Researcher: The target is odorant binding protein 25 from Cylas formicarius: MKILLAVAYLMASVYAETLTPEELSKFKKIREQCMQETAVDPALVKKMQQHQFDEKLKDFLFCTYTRLGYQNEAGEIQGENVKALIARKFNKELADQAEMLCFKMKNTPQDTALAVSKCLCEHAPKDANFDDLF

The starting binder is a nanobody, with both chains numbered sequentially: QVQLQESGGGLVQAGGSLRLSCAASGSISGADLLTWYRQAPGKQREWVATMLRDGEIKYASSVEGRFTLSRDNAKNTVYLQMNSLKPEDTAVYYCNLLAARDSYWGQGTQVTVSS

Modelled complex:
């Protein structure tokens, strides 16, 4: 493997996976707080990271989304915040596509959080890591 | 694997029309999104228009009323009818198909609008 190819690959990897250790720590802390506050079954949270979304996750997801700024307290999707994160983690085109496919309000803020989460996972690049978004 | 081939670009005078085609090597009926992008020299790639699976069509404000997106599932082809062309529409136009987790790009077709 040529050194130039290795450097180009590393540069592309940096752009694709740019969450800082501080941001990852913040997501982990919020996830732990919301698991405690909603009393969600930890097994369901683990299955969610394996793309299995139980209906009982919706309160937990809404708790995390409001603290991360993905939804406001009224349940409205904060589309620019969510797009900015997707664009930074992946690219602008994927962020725009995610908005068109997934940023749809449901009857309740909790149903919205669950539906958006499922939709994003269903359309994520096949090698994507979403642990730092949930 | 789906391959996309754009065609129909060329040189046209301002006020003129062009019809772009994006021919797919496989079925487009299962696509979640069918999108046209464009990129002018020295600029970032810009969204132009998208058709969703349910048939809803969205346009960038800069092209709405002038461009029409359509498809022919029997021919596995997406069309972009471009009317009332302006010099600022000069760009390479790219077709994109998103199906589930798979995103496919064409190679692009050049559109040049002279004043």

How does it sit?

Modeller: The structures and binding effects discussed here are predicted, not measured. The nanobody covers two target patches. On a helix, target Glu93 forms a salt bridge with binder Arg45 and meets binder Tyr37 and Trp105. Target Gln97 hydrogen-bonds to binder Asn96 and touches binder Leu33 and Leu98, while target Met100 lies against binder Trp47 and Thr50. At the second patch, Arg101 in the binder's CDR3 hydrogen-bonds to the backbone of target Cys121 and Ala124.

Researcher: What happens with the binder mutations Asp32Gly in CDR1 and Asn96Tyr in CDR3?

Modeller: The calculation strongly disfavors this candidate. In the parent, the best design so far, Asp32 only grazes the target, while Asn96 bonds to target Gln97. Tyrosine may be too bulky to preserve that bond, but no reliable pose emerges to check.

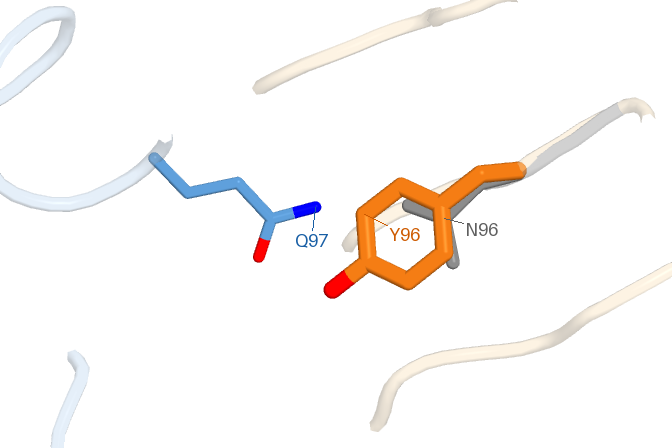
Asn96Tyr overlaid on the parent's pose near target Gln97, with the old side chain gray, the new one orange and the target blue. These views use one predicted model apiece and draw its polar contacts as dashes; the discussion ignores those that don't recur across predictions.

Researcher: And Thr50Gln and Leu52Gln in CDR2, with Leu98Thr and Arg101Lys in CDR3?

Modeller: Predicted affinity is much lower, and the binder's placement is uncertain. Replacing Thr50 and Leu98 may weaken their packing against target Met100 and Gln97, respectively. Lysine keeps arginine's charge but lacks its branched array of hydrogen-bond donors.

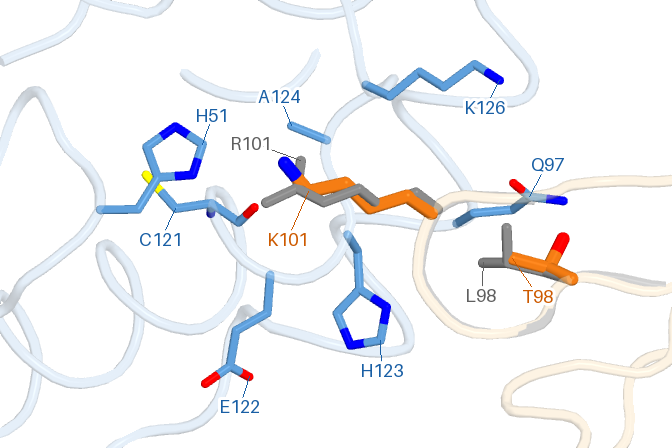
Arg101Lys and Leu98Thr overlaid on the parent's pose, with target Gln97, Cys121 and Ala124.

Researcher: What about Ala100Arg and Arg101Pro, neighbors in CDR3?

Modeller: They are heavily disfavored by the calculation. The parent's Ala100 makes a backbone hydrogen bond to target His123, beside the bonds from binder Arg101. Proline cannot donate hydrogen bonds and restricts the loop, which could disturb both positions, though the new contacts are unresolved.

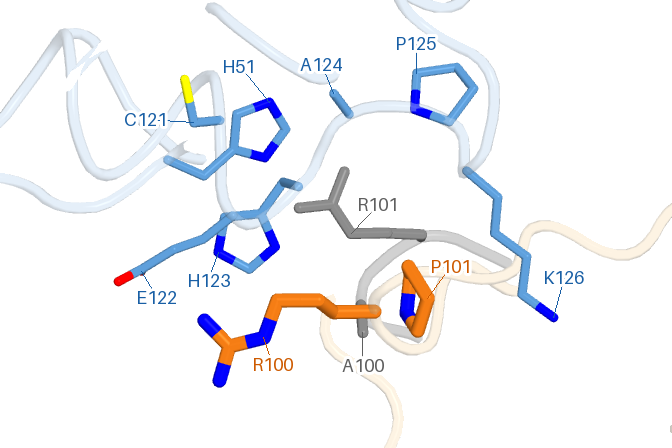
Arg101Pro and Ala100Arg beside target Cys121 through Lys126.

Researcher: How do Ile57Leu in CDR2 and Ser103Asn in CDR3 fare?

Modeller: Predicted affinity is much higher, and this candidate becomes the parent. Binder position 57 makes no lasting contact before or after. Ser103 makes none either, but the longer asparagine hydrogen-bonds to target Gln97. That bond plausibly explains the gain, although the mutations are not separated. In this design, binder Asp32 also bonds to target His123, and binder Asp102 forms a salt bridge with target Lys126.

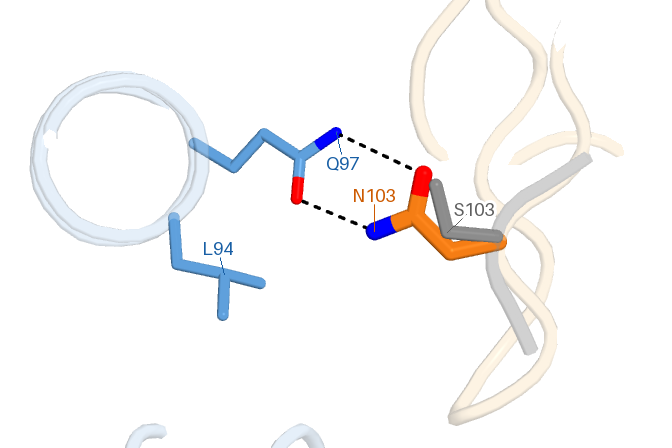
Ser103Asn with target Leu94 and Gln97.

Researcher: From that parent, what do Asp32Ala and Asn103Thr do?

Modeller: They lower predicted affinity sharply, leaving no dependable pose. Alanine cannot reproduce aspartate's side-chain bond to target His123, and threonine may be too short to reach target Gln97.

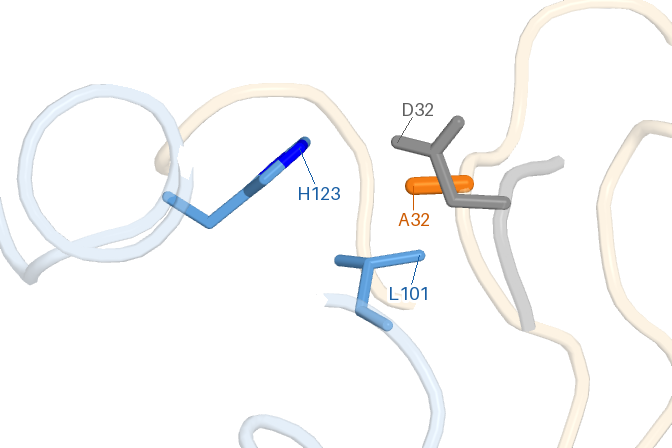
Asp32Ala with target Leu101 and His123.

Researcher: And Asp32Gly in CDR1 with Asp102Asn in CDR3?

Modeller: The calculation strongly disfavors the pair and cannot place the binder reliably. Glycine removes the side chain that meets target His123, while asparagine removes the charge paired with target Lys126. Either loss could contribute.

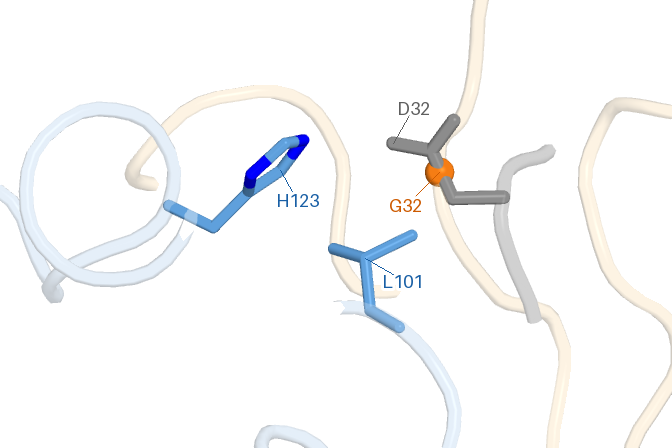
Asp32Gly with target Leu101 and His123.

Researcher: What comes of Ala100Val and Arg101Ser?

Modeller: Predicted affinity is about unchanged, so the parent stays. Serine only brushes the second patch, giving up arginine's bonds to the target backbone, and binder Asp32 loses its bond to target His123. However, binder Val100 gains a backbone hydrogen bond to that histidine, which alanine scarcely reaches in the parent. This may compensate, so arginine is replaceable in at least this setting.

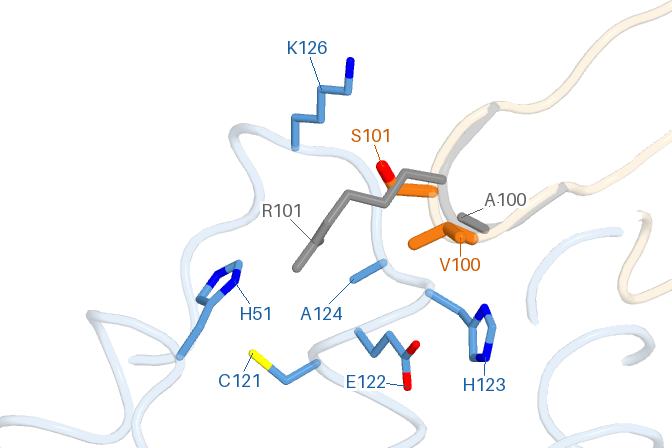
Arg101Ser and Ala100Val near target Cys121, His123 and Ala124.

Researcher: What about Leu33Thr in CDR1 with Arg101Leu?

Modeller: This candidate is strongly disfavored by the calculation, with no trustworthy pose. The parent's Leu33 rests against target Gln97, Met100 and Leu101, a largely nonpolar surface that the smaller, polar threonine may cover poorly. Leucine at binder position 101 also has no side-chain donors for the target backbone.

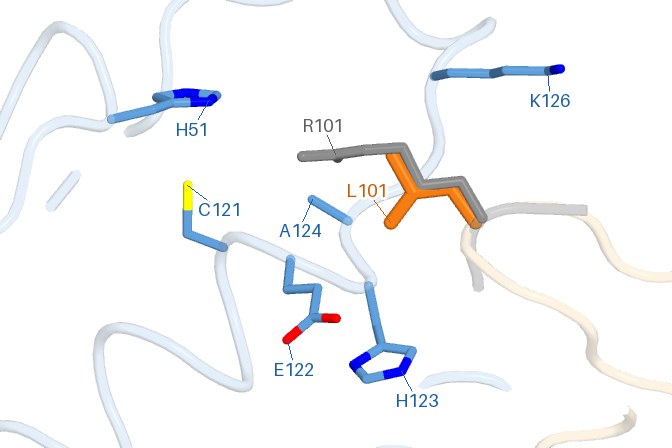
Arg101Leu overlaid on the parent's pose, near target Cys121, Glu122 and Ala124.

Researcher: Suppose CDR3 takes Asn96Asp, Leu98Phe, Arg101Leu and Asn103Tyr?

Modeller: Predicted affinity falls far below the parent's. Binder Asn96, Leu98 and Asn103 all meet target Gln97, so a charge and two rings arrive around one glutamine just as arginine's bonds are removed. Crowding is possible, but without a settled pose the cause stays open.

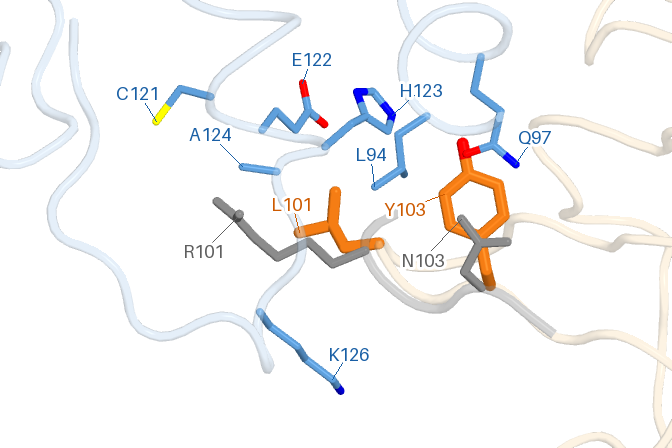
Arg101Leu and Asn103Tyr overlaid on the parent's pose, with target Leu94, Gln97 and Cys121.

Researcher: And Leu33Val, Leu52Ile, Asn96Tyr and Ala100Asn?

Modeller: The calculation disfavors them by a wide margin. Binder Val33 still touches target Gln97 but no longer packs against Met100 or Leu101. Binder Tyr96 trades a hydrogen bond to that glutamine for packing, Asn100 finds no stable partner, and Arg101 loses its bond to target Cys121. There are gains: binder Ile52 settles against target Met100, and binder Thr35 and Tyr37 bond to target Gln97. Apparently these do not repay the losses.

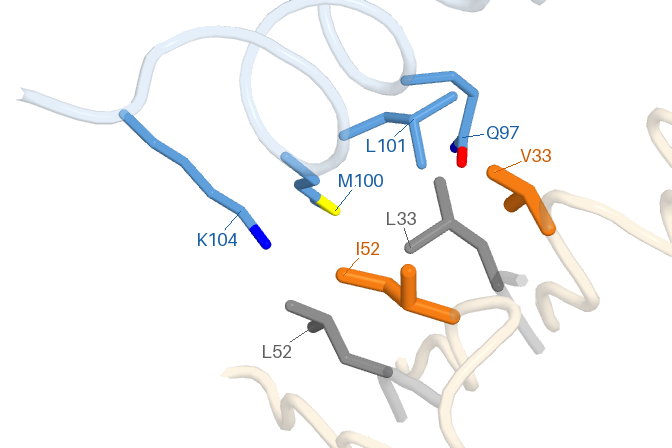
Leu33Val and Leu52Ile with target Gln97, Met100, Leu101 and Lys104.

Researcher: What do Asp32Gln, Asn96Thr, Leu98Asn and Arg101Phe do?

Modeller: Predicted affinity is far lower, with no reliable placement. These mutations alter the partners of target His123 and Gln97 and remove the donors facing target Cys121 and Ala124, so both patches may suffer.

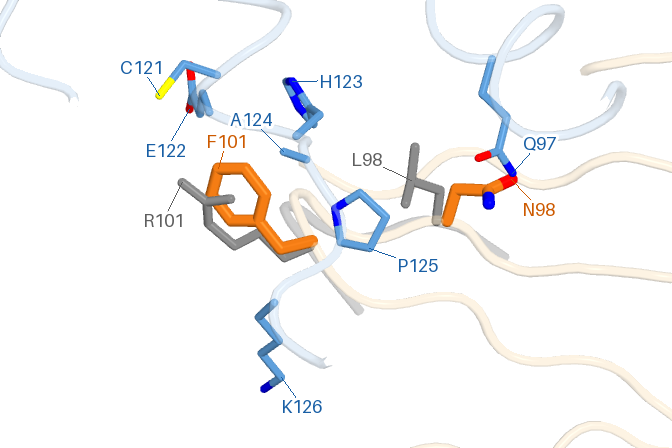
Arg101Phe and Leu98Asn overlaid on the parent's pose, with target Gln97 and Cys121 through Lys126.

Researcher: How about Ser29Ala in CDR1, with Ala99Met, Asp102Thr and Asn103Trp in CDR3?

Modeller: This candidate is favored by the calculation and becomes the parent. Binder Trp103 keeps a hydrogen bond to target Gln97 while packing against target Glu93, Leu94, Gln97 and Pro125. Its indole offers both a donor and a broad surface linking the patches, probably outweighing the salt bridge lost through Asp102Thr, though no mutation is isolated. Binder positions 29 and 99 still make no lasting contact. Elsewhere, binder Tyr37 gains a bond to target Gln97, binder Leu98 shifts from that glutamine to target Pro125, and binder Arg101 adds a backbone-to-backbone bond with target Lys126.

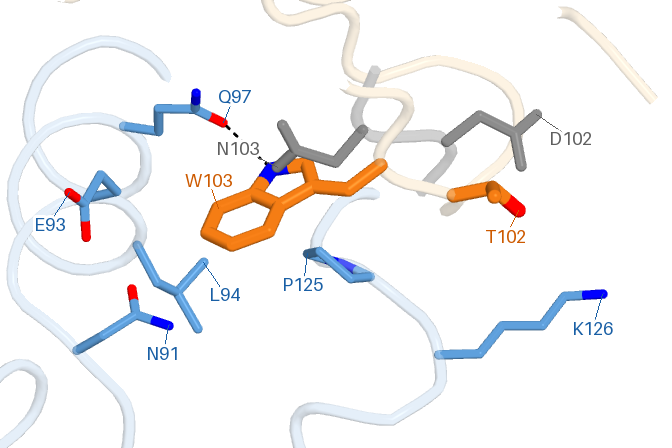
Asn103Trp and Asp102Thr with target Glu93, Leu94, Gln97, Pro125 and Lys126.

Researcher: From there, how do Asp32His and Thr35His in CDR1 fare with Thr50Phe and Arg101Phe?

Modeller: They are heavily disfavored by the calculation, and the pose is unresolved. Rings replace small binder residues beside target His123, Gln97 and Met100, possibly crowding them, and phenylalanine cannot supply arginine's side-chain bonds.

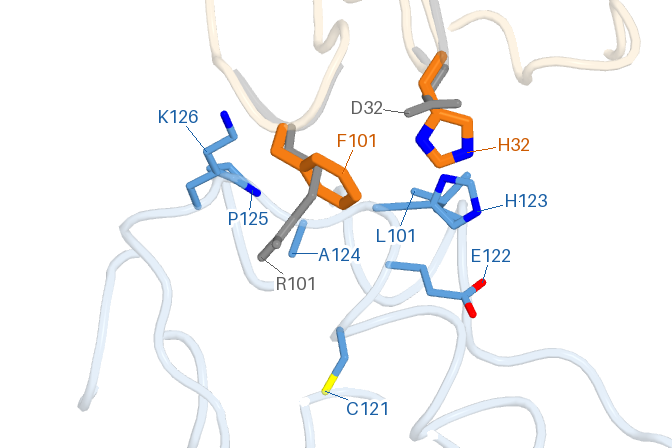
Arg101Phe and Asp32His overlaid on the parent's pose, near target Leu101, Cys121 and His123.

Researcher: And Asp32Thr, Leu52Met, Arg101Tyr and Trp103Lys?

Modeller: Predicted affinity drops steeply, without a dependable pose. Binder Leu52 is peripheral, but the other three make hydrogen bonds in the parent. Flexible lysine is also unlikely to match tryptophan's packing against target Leu94 and Pro125.

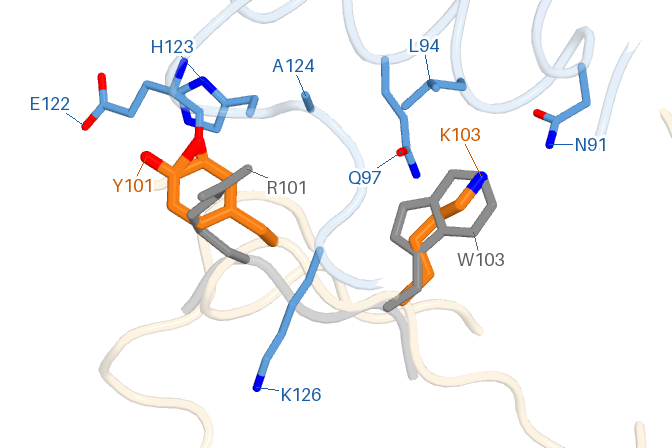
Arg101Tyr and Trp103Lys with target Leu94, Gln97, His123 and Lys126.

Researcher: What about Leu52Pro and Arg53Lys in CDR2, with Ala100Asp and Trp103Gln?

Modeller: The calculation strongly disfavors them. Binder Asp100 gains a salt bridge to target Lys126, and binder Gln103 still bonds to target Gln97, but it misses target Glu93 and Pro125. Binder Asp32 and Tyr37 lose their hydrogen bonds, and neither mutated CDR2 residue holds a contact. The new charge pair seems insufficient compensation.

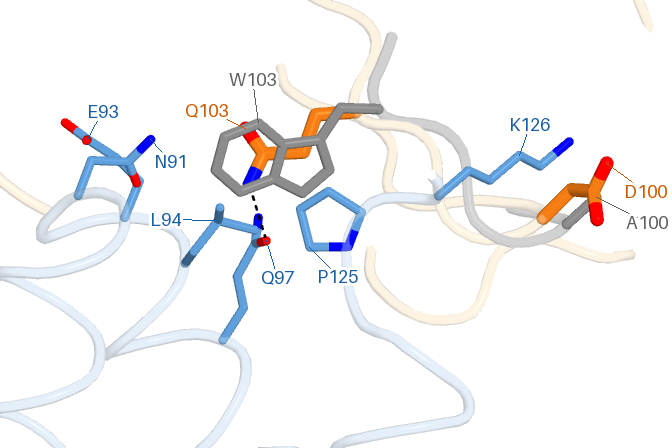
Trp103Gln and Ala100Asp with target Glu93, Gln97, Pro125 and Lys126.

Researcher: Which design is best overall?

Modeller: The one carrying Ser29Ala, Ile57Leu, Ala99Met, Asp102Thr and Ser103Trp: QVQLQESGGGLVQAGGSLRLSCAASGSIAGADLLTWYRQAPGKQREWVATMLRDGELKYASSVEGRFTLSRDNAKNTVYLQMNSLKPEDTAVYYCNLLMARTWYWGQGTQVTVSS

Its predicted affinity is much higher than the starting design's, and its interface is modelled with moderate confidence.

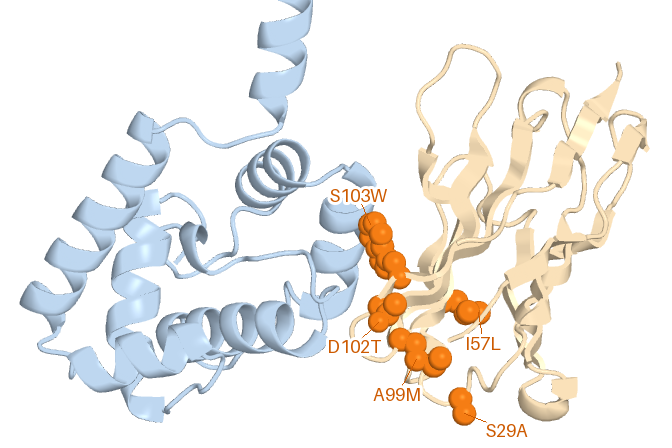
The final complex, with the target pale blue, the binder pale orange and side chains differing from the start as orange spheres.

Researcher: What does this target want from a binder?

Modeller: The predictions favor hydrogen-bond partners around target Gln97, supplied by binder Tyr37, Asn96 and Trp103, with the tryptophan also spanning target Leu94 and Pro125. They favor keeping nonpolar leucines at binder positions 33 and 98, aspartate at 32 facing target His123, and arginine at 101 against the target backbone, although serine there is tolerated alongside binder Val100.

Combinations that shrink binder Leu33 or Trp103, replace Asp32 or Asn96, or put proline, leucine or an aromatic ring at 101 are disfavored. Because mutations always come in groups, these positional preferences remain inferences.